# Fitting an antibody Fv to a Prosthecochloris thioesterase

The site on this Prosthecochloris thioesterase posed a problem of mixed chemistry, with hydrophobic side chains lying among acidic and basic ones. Covering nonpolar surface is generally favorable, but doing so can strip water from nearby charges, which then need partners.

Target sequence: MSSVADIPINKHLGITYREGTQSLHLPDDCRIRNYFGGVSFCAQFTLAEAASAQYLFDRLGMDLETDIPTLRNAVTKFHKPTEGESVAKLISLEHLFGEFQRILDDRRKIVTTAHVVVVSEAGVKALEAEFTWLVLRKENL

Starting Fv: VH: QVKLVESGGGVVQPGRSLRLSCEASGFTSSSGLLHWVRQAPGKGLEWVAVIQLHRNKIYYADSVKGRFTISRDNSKNTVFMQMDSLRAEDTAVYYCHRVDYDPDDSSYYWGQGTLVTVSS VL: DIQMTQSPSTLSASVGDRVTITCRASQSILKALAWYQQKAGKAPKLLIYKASILESGVPSRFSGSGSETDFTLTISSLQPDDVATYYCQQYVNPSLTFGQGTKVEIK

Backbone model:
Amino acid sequence: MSSVADIPINKHLGITYREGTQSLHLPDDCRIRNYFGGVSFCAQFTLAEAASAQYLFDRLGMDLETDIPTLRNAVTKFHKPTEGESVAKLISLEHLFGEFQRILDDRRKIVTTAHVVVVSEAGVKALEAEFTWLVLRKENL
Amino acid sequence: QVKLVESGGGVVQPGRSLRLSCEASGFTSSSGLLHWVRQAPGKGLEWVAVIQLHRNKIYYADSVKGRFTISRDNSKNTVFMQMDSLRAEDTAVYYCHRVDYDPDDSSYYWGQGTLVTVSS
Amino acid sequence: DIQMTQSPSTLSASVGDRVTITCRASQSILKALAWYQQKAGKAPKLLIYKASILESGVPSRFSGSGSETDFTLTISSLQPDDVATYYCQQYVNPSLTFGQGTKVEIK
Repeated sequence: MSSVADIPINKHLGITYREGTQSLHLPDDCRIRNYFGGVSFCAQFTLAEAASAQYLFDRLGMDLETDIPTLRNAVTKFHKPTEGESVAKLISLEHLFGEFQRILDDRRKIVTTAHVVVVSEAGVKALEAEFTWLVLRKENL
Repeated sequence: QVKLVESGGGVVQPGRSLRLSCEASGFTSSSGLLHWVRQAPGKGLEWVAVIQLHRNKIYYADSVKGRFTISRDNSKNTVFMQMDSLRAEDTAVYYCHRVDYDPDDSSYYWGQGTLVTVSS
Repeated sequence: DIQMTQSPSTLSASVGDRVTITCRASQSILKALAWYQQKAGKAPKLLIYKASILESGVPSRFSGSGSETDFTLTISSLQPDDVATYYCQQYVNPSLTFGQGTKVEIK
């Protein structure tokens, strides 16, 4: 698995990872449209959650061989319905790499929050969300 | 007194190997990050690799991945970088650079550097 | 990899001049940016971390600003001791990426 885009639900939605920008993308597909013809907020929320998880790998050095991530909380604000491709972008991280790894080394667990936004190709904000992750360092290490 | 000392540089032909050492002394913590950073003559700084000292997690720059290998001794006082399949473009002064994890003590430590010259 | 682009590559100014060096990241690095000063034959010296926090012992004429992708190092009044090459460096992820450097000279 080279990214969270390979996780079955994310793959099912057509979510792709662009390594050059380290960003996740959701295509506009008729299967994920709402009653009004716009992209479903549920699909865009899934994109945001996937992006928050990907940032644990890309920015914080989380590694599934040594670490166990669990989503604990999400707070979401929905904005405007959008059409076309959706992109998830990182707004902020509670911890940067050094702090994250120090706490995980010392305490064998950390709770951290990532703030992401989902925008359309036209730059319209569809939603923003804060995802709070619990990450545990595996006992057999 | 905190000190980082690099050694093992020298002149070698392309395709050959060298092993660099970074010896740490005077540090009160065994945690943090130890980077290798290089600087070719007359050029800028280029990051090469990092080891996370507590868990031995290692990351490499794309330009050296598969050719360079970081290891350490059991005392954890010395970090090694084995440099295989050396190329002319690997010619540089190699610094070890240690960063403490504590964000309130943003101490950044550099060694004096060791020169690696790869030429025919 | 995150690309760091510095501008200008060389800067020549008079003593007392205000000097500005810019650094742009190819993607957001939040405020995880450091500025280094390197004098000829010496190891780099940390000036600024977290984009704007001055390292202990660094003269107050140095300042940093910016976030996300656009960052600035400013020397309010250039001194002869400031002749050096300056590097920005991101640390938002496990790798370190340096800008290509800005050589500051006195006219």

All structures and all effects on binding described here were computed rather than measured. Residues are numbered sequentially along each chain, not by an antibody convention. Each trial edited the incumbent, the best design up to that point.

## The heavy-chain and light-chain binding loops

In trial 1, the variant with heavy-chain Leu33Asp and Gln52His declined in predicted affinity. The edits put a carboxylate in place of a hydrophobic CDR-H1 side chain and an imidazole in place of a CDR-H2 amide. Neither the starting Fv nor the variant could be placed reliably on the target, so contacts offered no explanation.

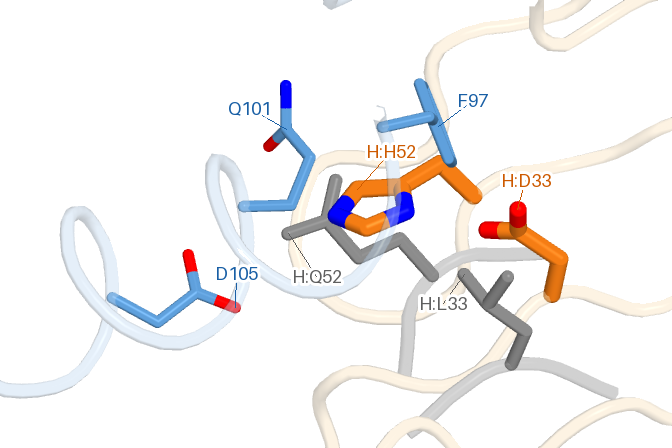
Heavy-chain Gln52His and Leu33Asp, with old side chains in gray, new ones in orange, and target Phe97, Gln101 and Asp105 in blue. Only one of the repeated predictions is pictured each time, with dashes for its possible hydrogen bonds; only those that persist from model to model count as bonds in the text.

The trial 2 binder, bearing light-chain Val92Trp and Asn93Glu, was predicted to stick to the target worse than the incumbent. CDR-L3 gained a large indole beside a new negative charge. With the pose still uncertain, the effects of bulk and charge could not be separated.

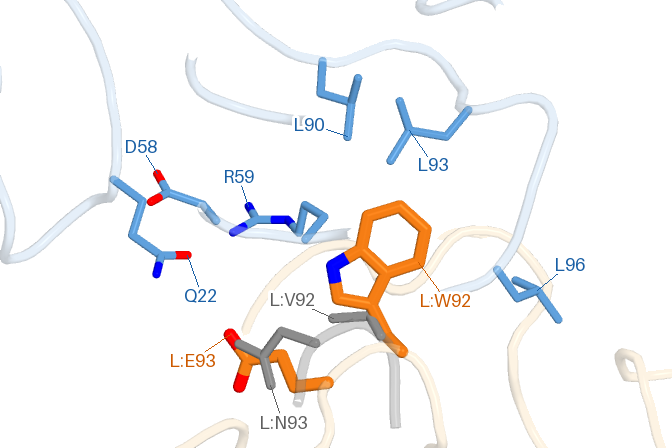
Light-chain Val92Trp and Asn93Glu with target Gln22, Asp58, Arg59, Leu90, Leu93 and Leu96.

Under heavy-chain Leu33Lys with light-chain Ala32Ile and Val92Ile, in trial 3, the modelled interface became weaker. CDR-H1 took on a positive charge, while CDR-L1 and CDR-L3 received larger aliphatic groups. No dependable binding geometry emerged to show which mattered.

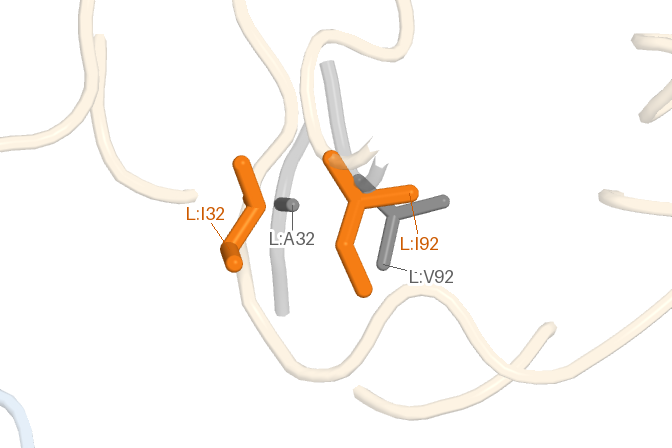
Light-chain Val92Ile and Ala32Ile, with the old binder laid onto the new pose and no target residue near enough to draw.

For the trial 4 variant, with heavy-chain Leu33Tyr and Gln52Asp plus light-chain Ile29Thr, computed affinity held about steady. An aromatic ring in CDR-H1, an acid in CDR-H2 and a small polar residue in CDR-L1 left the pose unresolved, and none was kept.

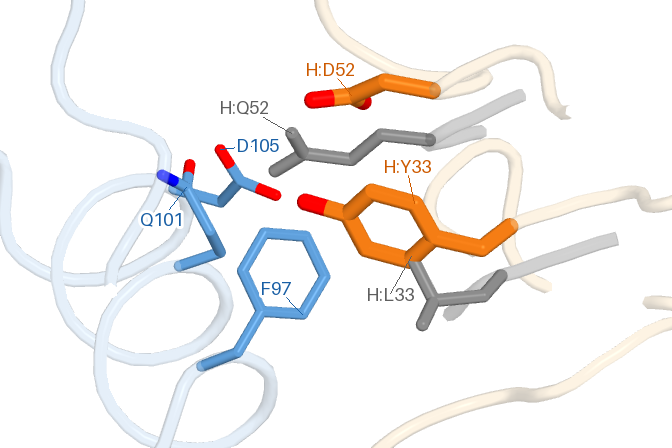
Heavy-chain Leu33Tyr and Gln52Asp with target Phe97, Gln101 and Asp105.

Bearing light-chain Leu30Met and Pro94Asp, the trial 5 binder was expected to hold the target less well than the incumbent. Methionine is more flexible than leucine, and replacing proline frees the backbone. CDR-L1 and CDR-L3 may therefore have become less ordered, although there was no trustworthy pose to support this.

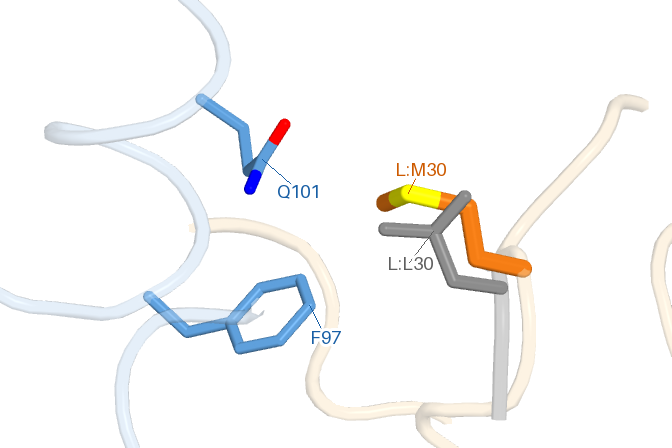
Light-chain Leu30Met with target Phe97 and Gln101, the old binder overlaid on the new pose.

With heavy-chain Leu33Ile and Tyr101Glu, in trial 6, the predicted interface weakened. The first edit only moved a branch point in a CDR-H1 side chain, whereas the second traded a CDR-H3 aromatic ring for a carboxylate. The docking remained unclear, so neither could be blamed alone.

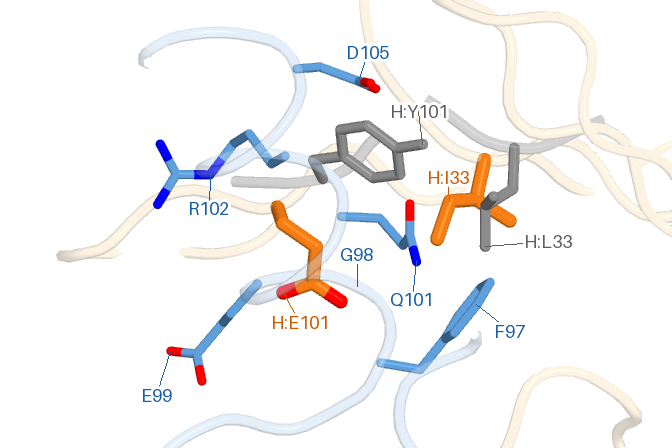
Heavy-chain Tyr101Glu and Leu33Ile with target Phe97, Gly98, Glu99, Gln101, Arg102 and Asp105.

Trial 7 combined heavy-chain Arg55Gln with light-chain Ser28Asp and Pro94Val, and predicted affinity fell. Losing a cation in CDR-H2 and adding an anion in CDR-L1 made the loops more negative, while CDR-L3 again lost its proline. No contacts could be assigned with confidence.

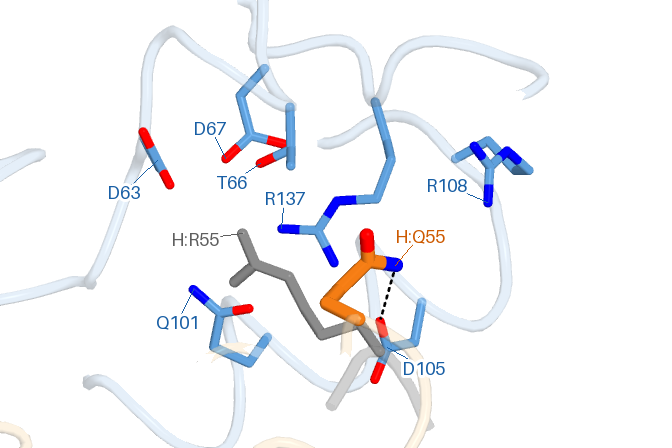
Heavy-chain Arg55Gln with target residues including Asp63, Thr66, Asp105 and Arg137.

The binder carrying heavy-chain Tyr59Asp and Asp102Ser, in trial 8, was modelled as sticking worse than the incumbent. An acid replaced a ring in CDR-H2, and a small hydroxyl side chain replaced an acid in CDR-H3. The complex stayed poorly defined, and the starting Fv remained the incumbent.

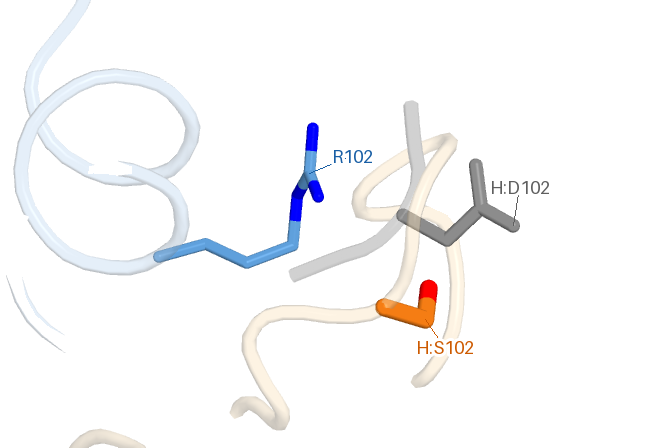
Heavy-chain Asp102Ser with target Arg102.

## The base of CDR-H3

Under heavy-chain Ser107Tyr and Tyr108Asp, in trial 9, the predicted interface became stronger, and both edits were carried forward. The Fv now had a pose clear enough for contacts to be read, yet neither new residue touched the target consistently. Shifting the aromatic ring by one position and adding an acid may have altered how CDR-H3 was supported, but direct contacts did not explain the gain.

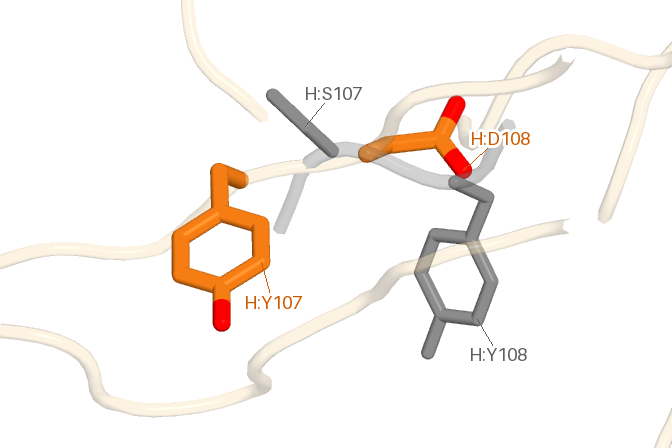
Heavy-chain Ser107Tyr and Tyr108Asp, with no target residue close enough to draw.

## The target helix around Phe97 and its neighboring strand

For the trial 10 variant, with heavy-chain Tyr59Gln and light-chain Ala32Met, predicted affinity dropped sharply. In the incumbent, heavy-chain Tyr59 lay against target Phe97, and light-chain Ala32 met target Leu96 in the loop just before the helix. The variant had no reliable pose. Glutamine may have been a poor substitute for an aromatic surface, or methionine too long for a space that suited a methyl group.

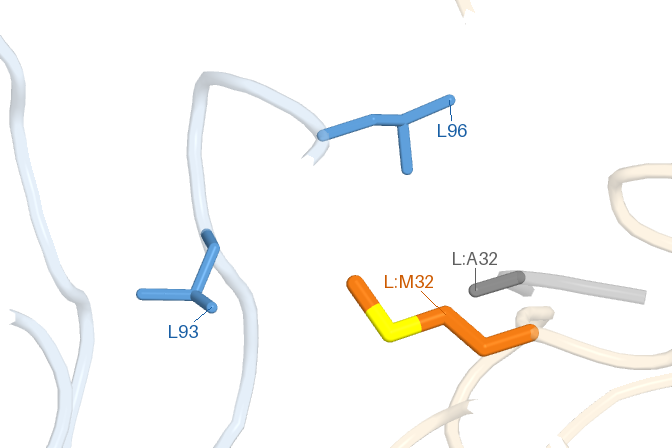
Light-chain Ala32Met with target Leu93 and Leu96.

The trial 11 binder, bearing heavy-chain Asp102Ile with light-chain Ile53Thr and Asn93Ser, was predicted to stick about as well as the incumbent and was not kept. Heavy-chain Asp102 had formed a salt bridge with target Arg102 while sitting near the like charge of target Glu99. Isoleucine rested against both, so lost attraction may have been offset by new packing and relief from repulsion. Light-chain position 53, in CDR-L2, had no lasting contact either way. Light-chain Ser93 only grazed target Asp58 and Arg59, and light-chain Gln27 gained a hydrogen bond to that arginine.

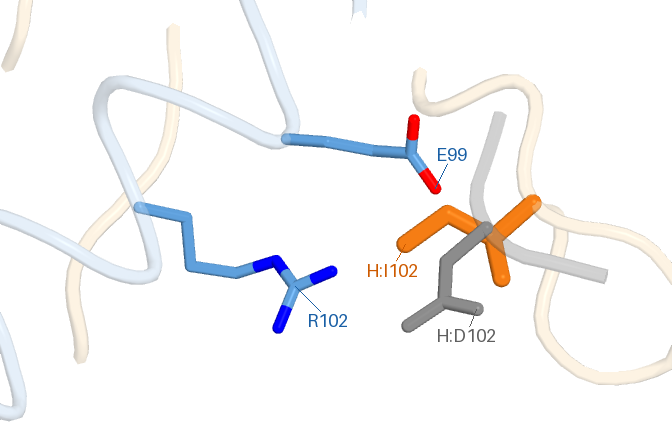
Heavy-chain Asp102Ile with target Glu99 and Arg102.

Under heavy-chain Leu33Gln and light-chain Leu30Thr, in trial 12, the modelled interface became far weaker. Heavy-chain Leu33 had pressed against target Phe97, and light-chain Leu30 had covered target Leu90, Ser92 and Leu93 on the strand. With polar replacements at both positions, the Fv no longer docked convincingly. Loss of hydrophobic packing was the likely cause, though each leucine's share was unknown.

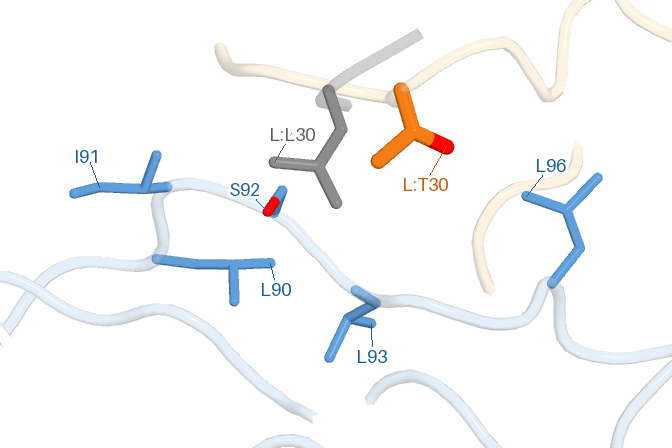
Light-chain Leu30Thr with target Leu90, Ile91, Ser92, Leu93 and Leu96.

Trial 13 paired heavy-chain Ser31Thr with light-chain Tyr91Val, and computed affinity declined. The CDR-H1 serine had hydrogen-bonded to target Asp106, and the CDR-L3 tyrosine had leaned on target Leu96. Afterward the pose was uncertain. Threonine kept a hydroxyl, but its extra methyl may have disturbed the bond, and valine may have been too short to reach the leucine.

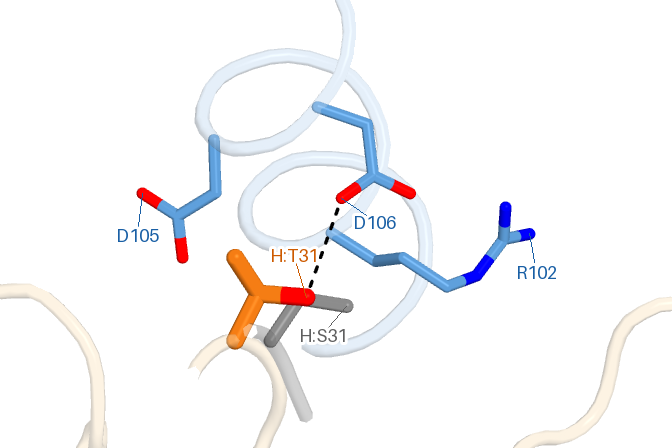
Heavy-chain Ser31Thr with target Arg102, Asp105 and Asp106.

## The charged surface at target Arg59, Arg102 and Asp105

Bearing heavy-chain His54Lys and light-chain Asn93Ser, the trial 14 binder was predicted to stick better than the incumbent and replaced it. In CDR-H2, the lysine lay against target Asp105 as the histidine had, without a salt bridge. Light-chain Asn93 had only brushed target Gln22, Asp58 and Arg59, whereas serine settled against the arginine. Elsewhere, light-chain Lys50 gained a salt bridge with target Glu99, and a backbone hydrogen bond between light-chain Ser28 and target Arg59 disappeared. The closer packing and new ion pair may have outweighed that loss. The same serine edit had been part of the neutral trial 11, so it could not take sole credit.

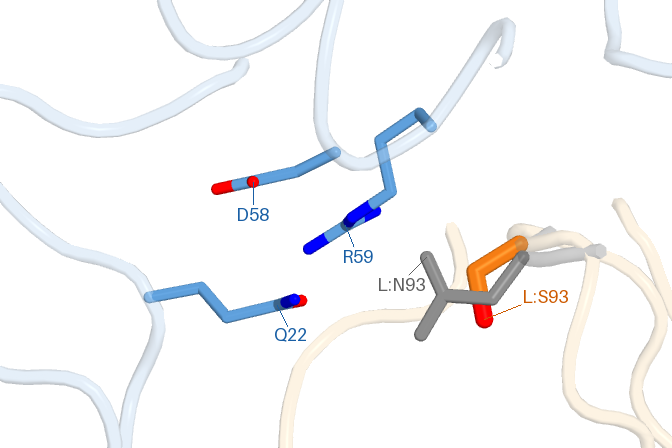
Light-chain Asn93Ser with target Gln22, Asp58 and Arg59.

With heavy-chain Asp102Tyr and light-chain Val92Phe, in trial 15, the predicted interface became much weaker. The aspartate had still paired with target Arg102 near target Glu99, and the valine had rested on target Arg59. The variant could not be placed with confidence. Because trial 11 had tolerated removal of that salt bridge, crowding by one or both rings seemed more likely than the lost charge as a cause.

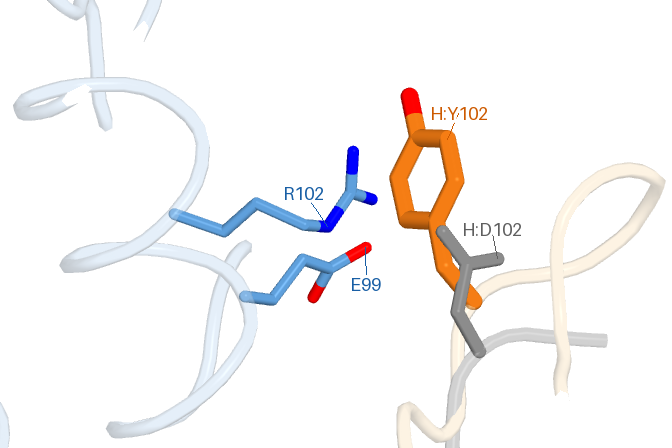
Heavy-chain Asp102Tyr with target Glu99 and Arg102.

For the trial 16 variant, with heavy-chain Gln52Lys, Lys54Pro and Ser106Leu, predicted affinity improved, and all three edits were kept. Heavy-chain Gln52 had hydrogen-bonded to target Gln101 and Asp105. Its replacement lay along target Phe97 and Gln101 and formed a salt bridge with target Asp105, an arrangement suited to lysine's hydrocarbon stem and charged tip. Heavy-chain Pro54 preserved the packing against that aspartate and may have stiffened CDR-H2, while heavy-chain position 106, in CDR-H3, still made no persistent contact.

Nearby, heavy-chain Lys57 came to rest against target Gly61, and heavy-chain Tyr101 against target Gly98 and Glu99. Heavy-chain Arg55 lost its hydrogen bond to target Thr66, and heavy-chain Asp100 and Asp102 lost their salt bridges with target Arg102. The new lysine offered a plausible explanation for the net gain, but no variant isolated it.

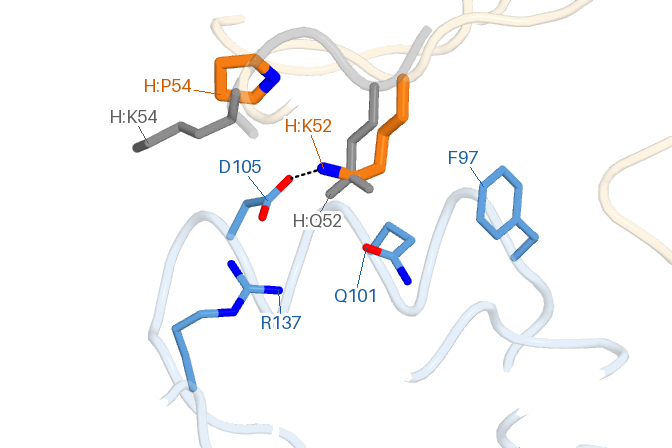
Heavy-chain Gln52Lys and Lys54Pro with target Phe97, Gln101, Asp105 and Arg137.

## The whole interface

The trial 16 design was the best overall and was predicted to bind far better than the start, although its interface was modelled with only moderate confidence. It carried heavy-chain Gln52Lys, His54Pro, Ser106Leu, Ser107Tyr and Tyr108Asp, together with light-chain Asn93Ser.

Final Fv: VH: QVKLVESGGGVVQPGRSLRLSCEASGFTSSSGLLHWVRQAPGKGLEWVAVIKLPRNKIYYADSVKGRFTISRDNSKNTVFMQMDSLRAEDTAVYYCHRVDYDPDDLYDYWGQGTLVTVSS VL: DIQMTQSPSTLSASVGDRVTITCRASQSILKALAWYQQKAGKAPKLLIYKASILESGVPSRFSGSGSETDFTLTISSLQPDDVATYYCQQYVSPSLTFGQGTKVEIK

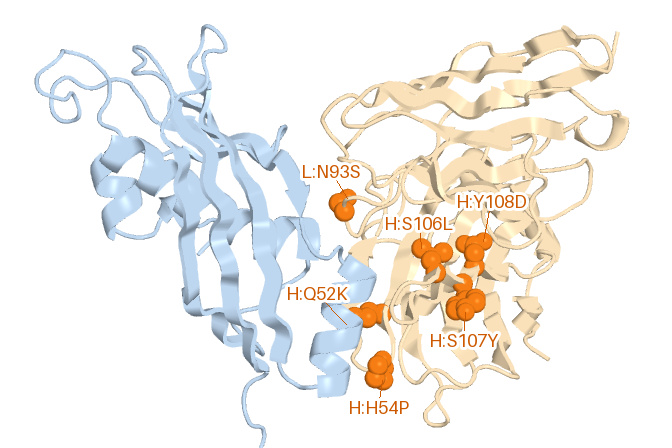
The whole final complex, with the target in pale blue, the binder in pale orange and side chains that differ from the start as orange spheres.

The predictions favored nonpolar and aromatic cover for the target's hydrophobic stretch: heavy-chain Leu33 and Tyr59 on target Phe97, light-chain Tyr91 on target Leu96, and light-chain Leu30 on the adjoining strand. Farther along the helix, heavy-chain Tyr101 covered target Gly98 and Glu99 and made a backbone hydrogen bond with target Arg102, against which heavy-chain Pro103 rested. Around target Arg59, they favored compact residues at light-chain positions 92 to 94, with a hydrogen bond from light-chain Gln27.

For the target's acids, they favored long cationic side chains in CDR-H2, with heavy-chain Lys52 paired to target Asp105 and heavy-chain Lys57 to target Asp63. Heavy-chain Pro54 and Arg55 also lay against target Asp105, the arginine despite the like charge of target Arg137 nearby. Salt bridges to target Arg102 appeared dispensable, whereas the base of CDR-H3 seemed to matter indirectly.

The predictions argued against small or polar replacements for the hydrophobic contacts, larger side chains at light-chain positions 32 and 92, and removal of light-chain Pro94. Every trial combined edits, so each of these preferences remained an inference.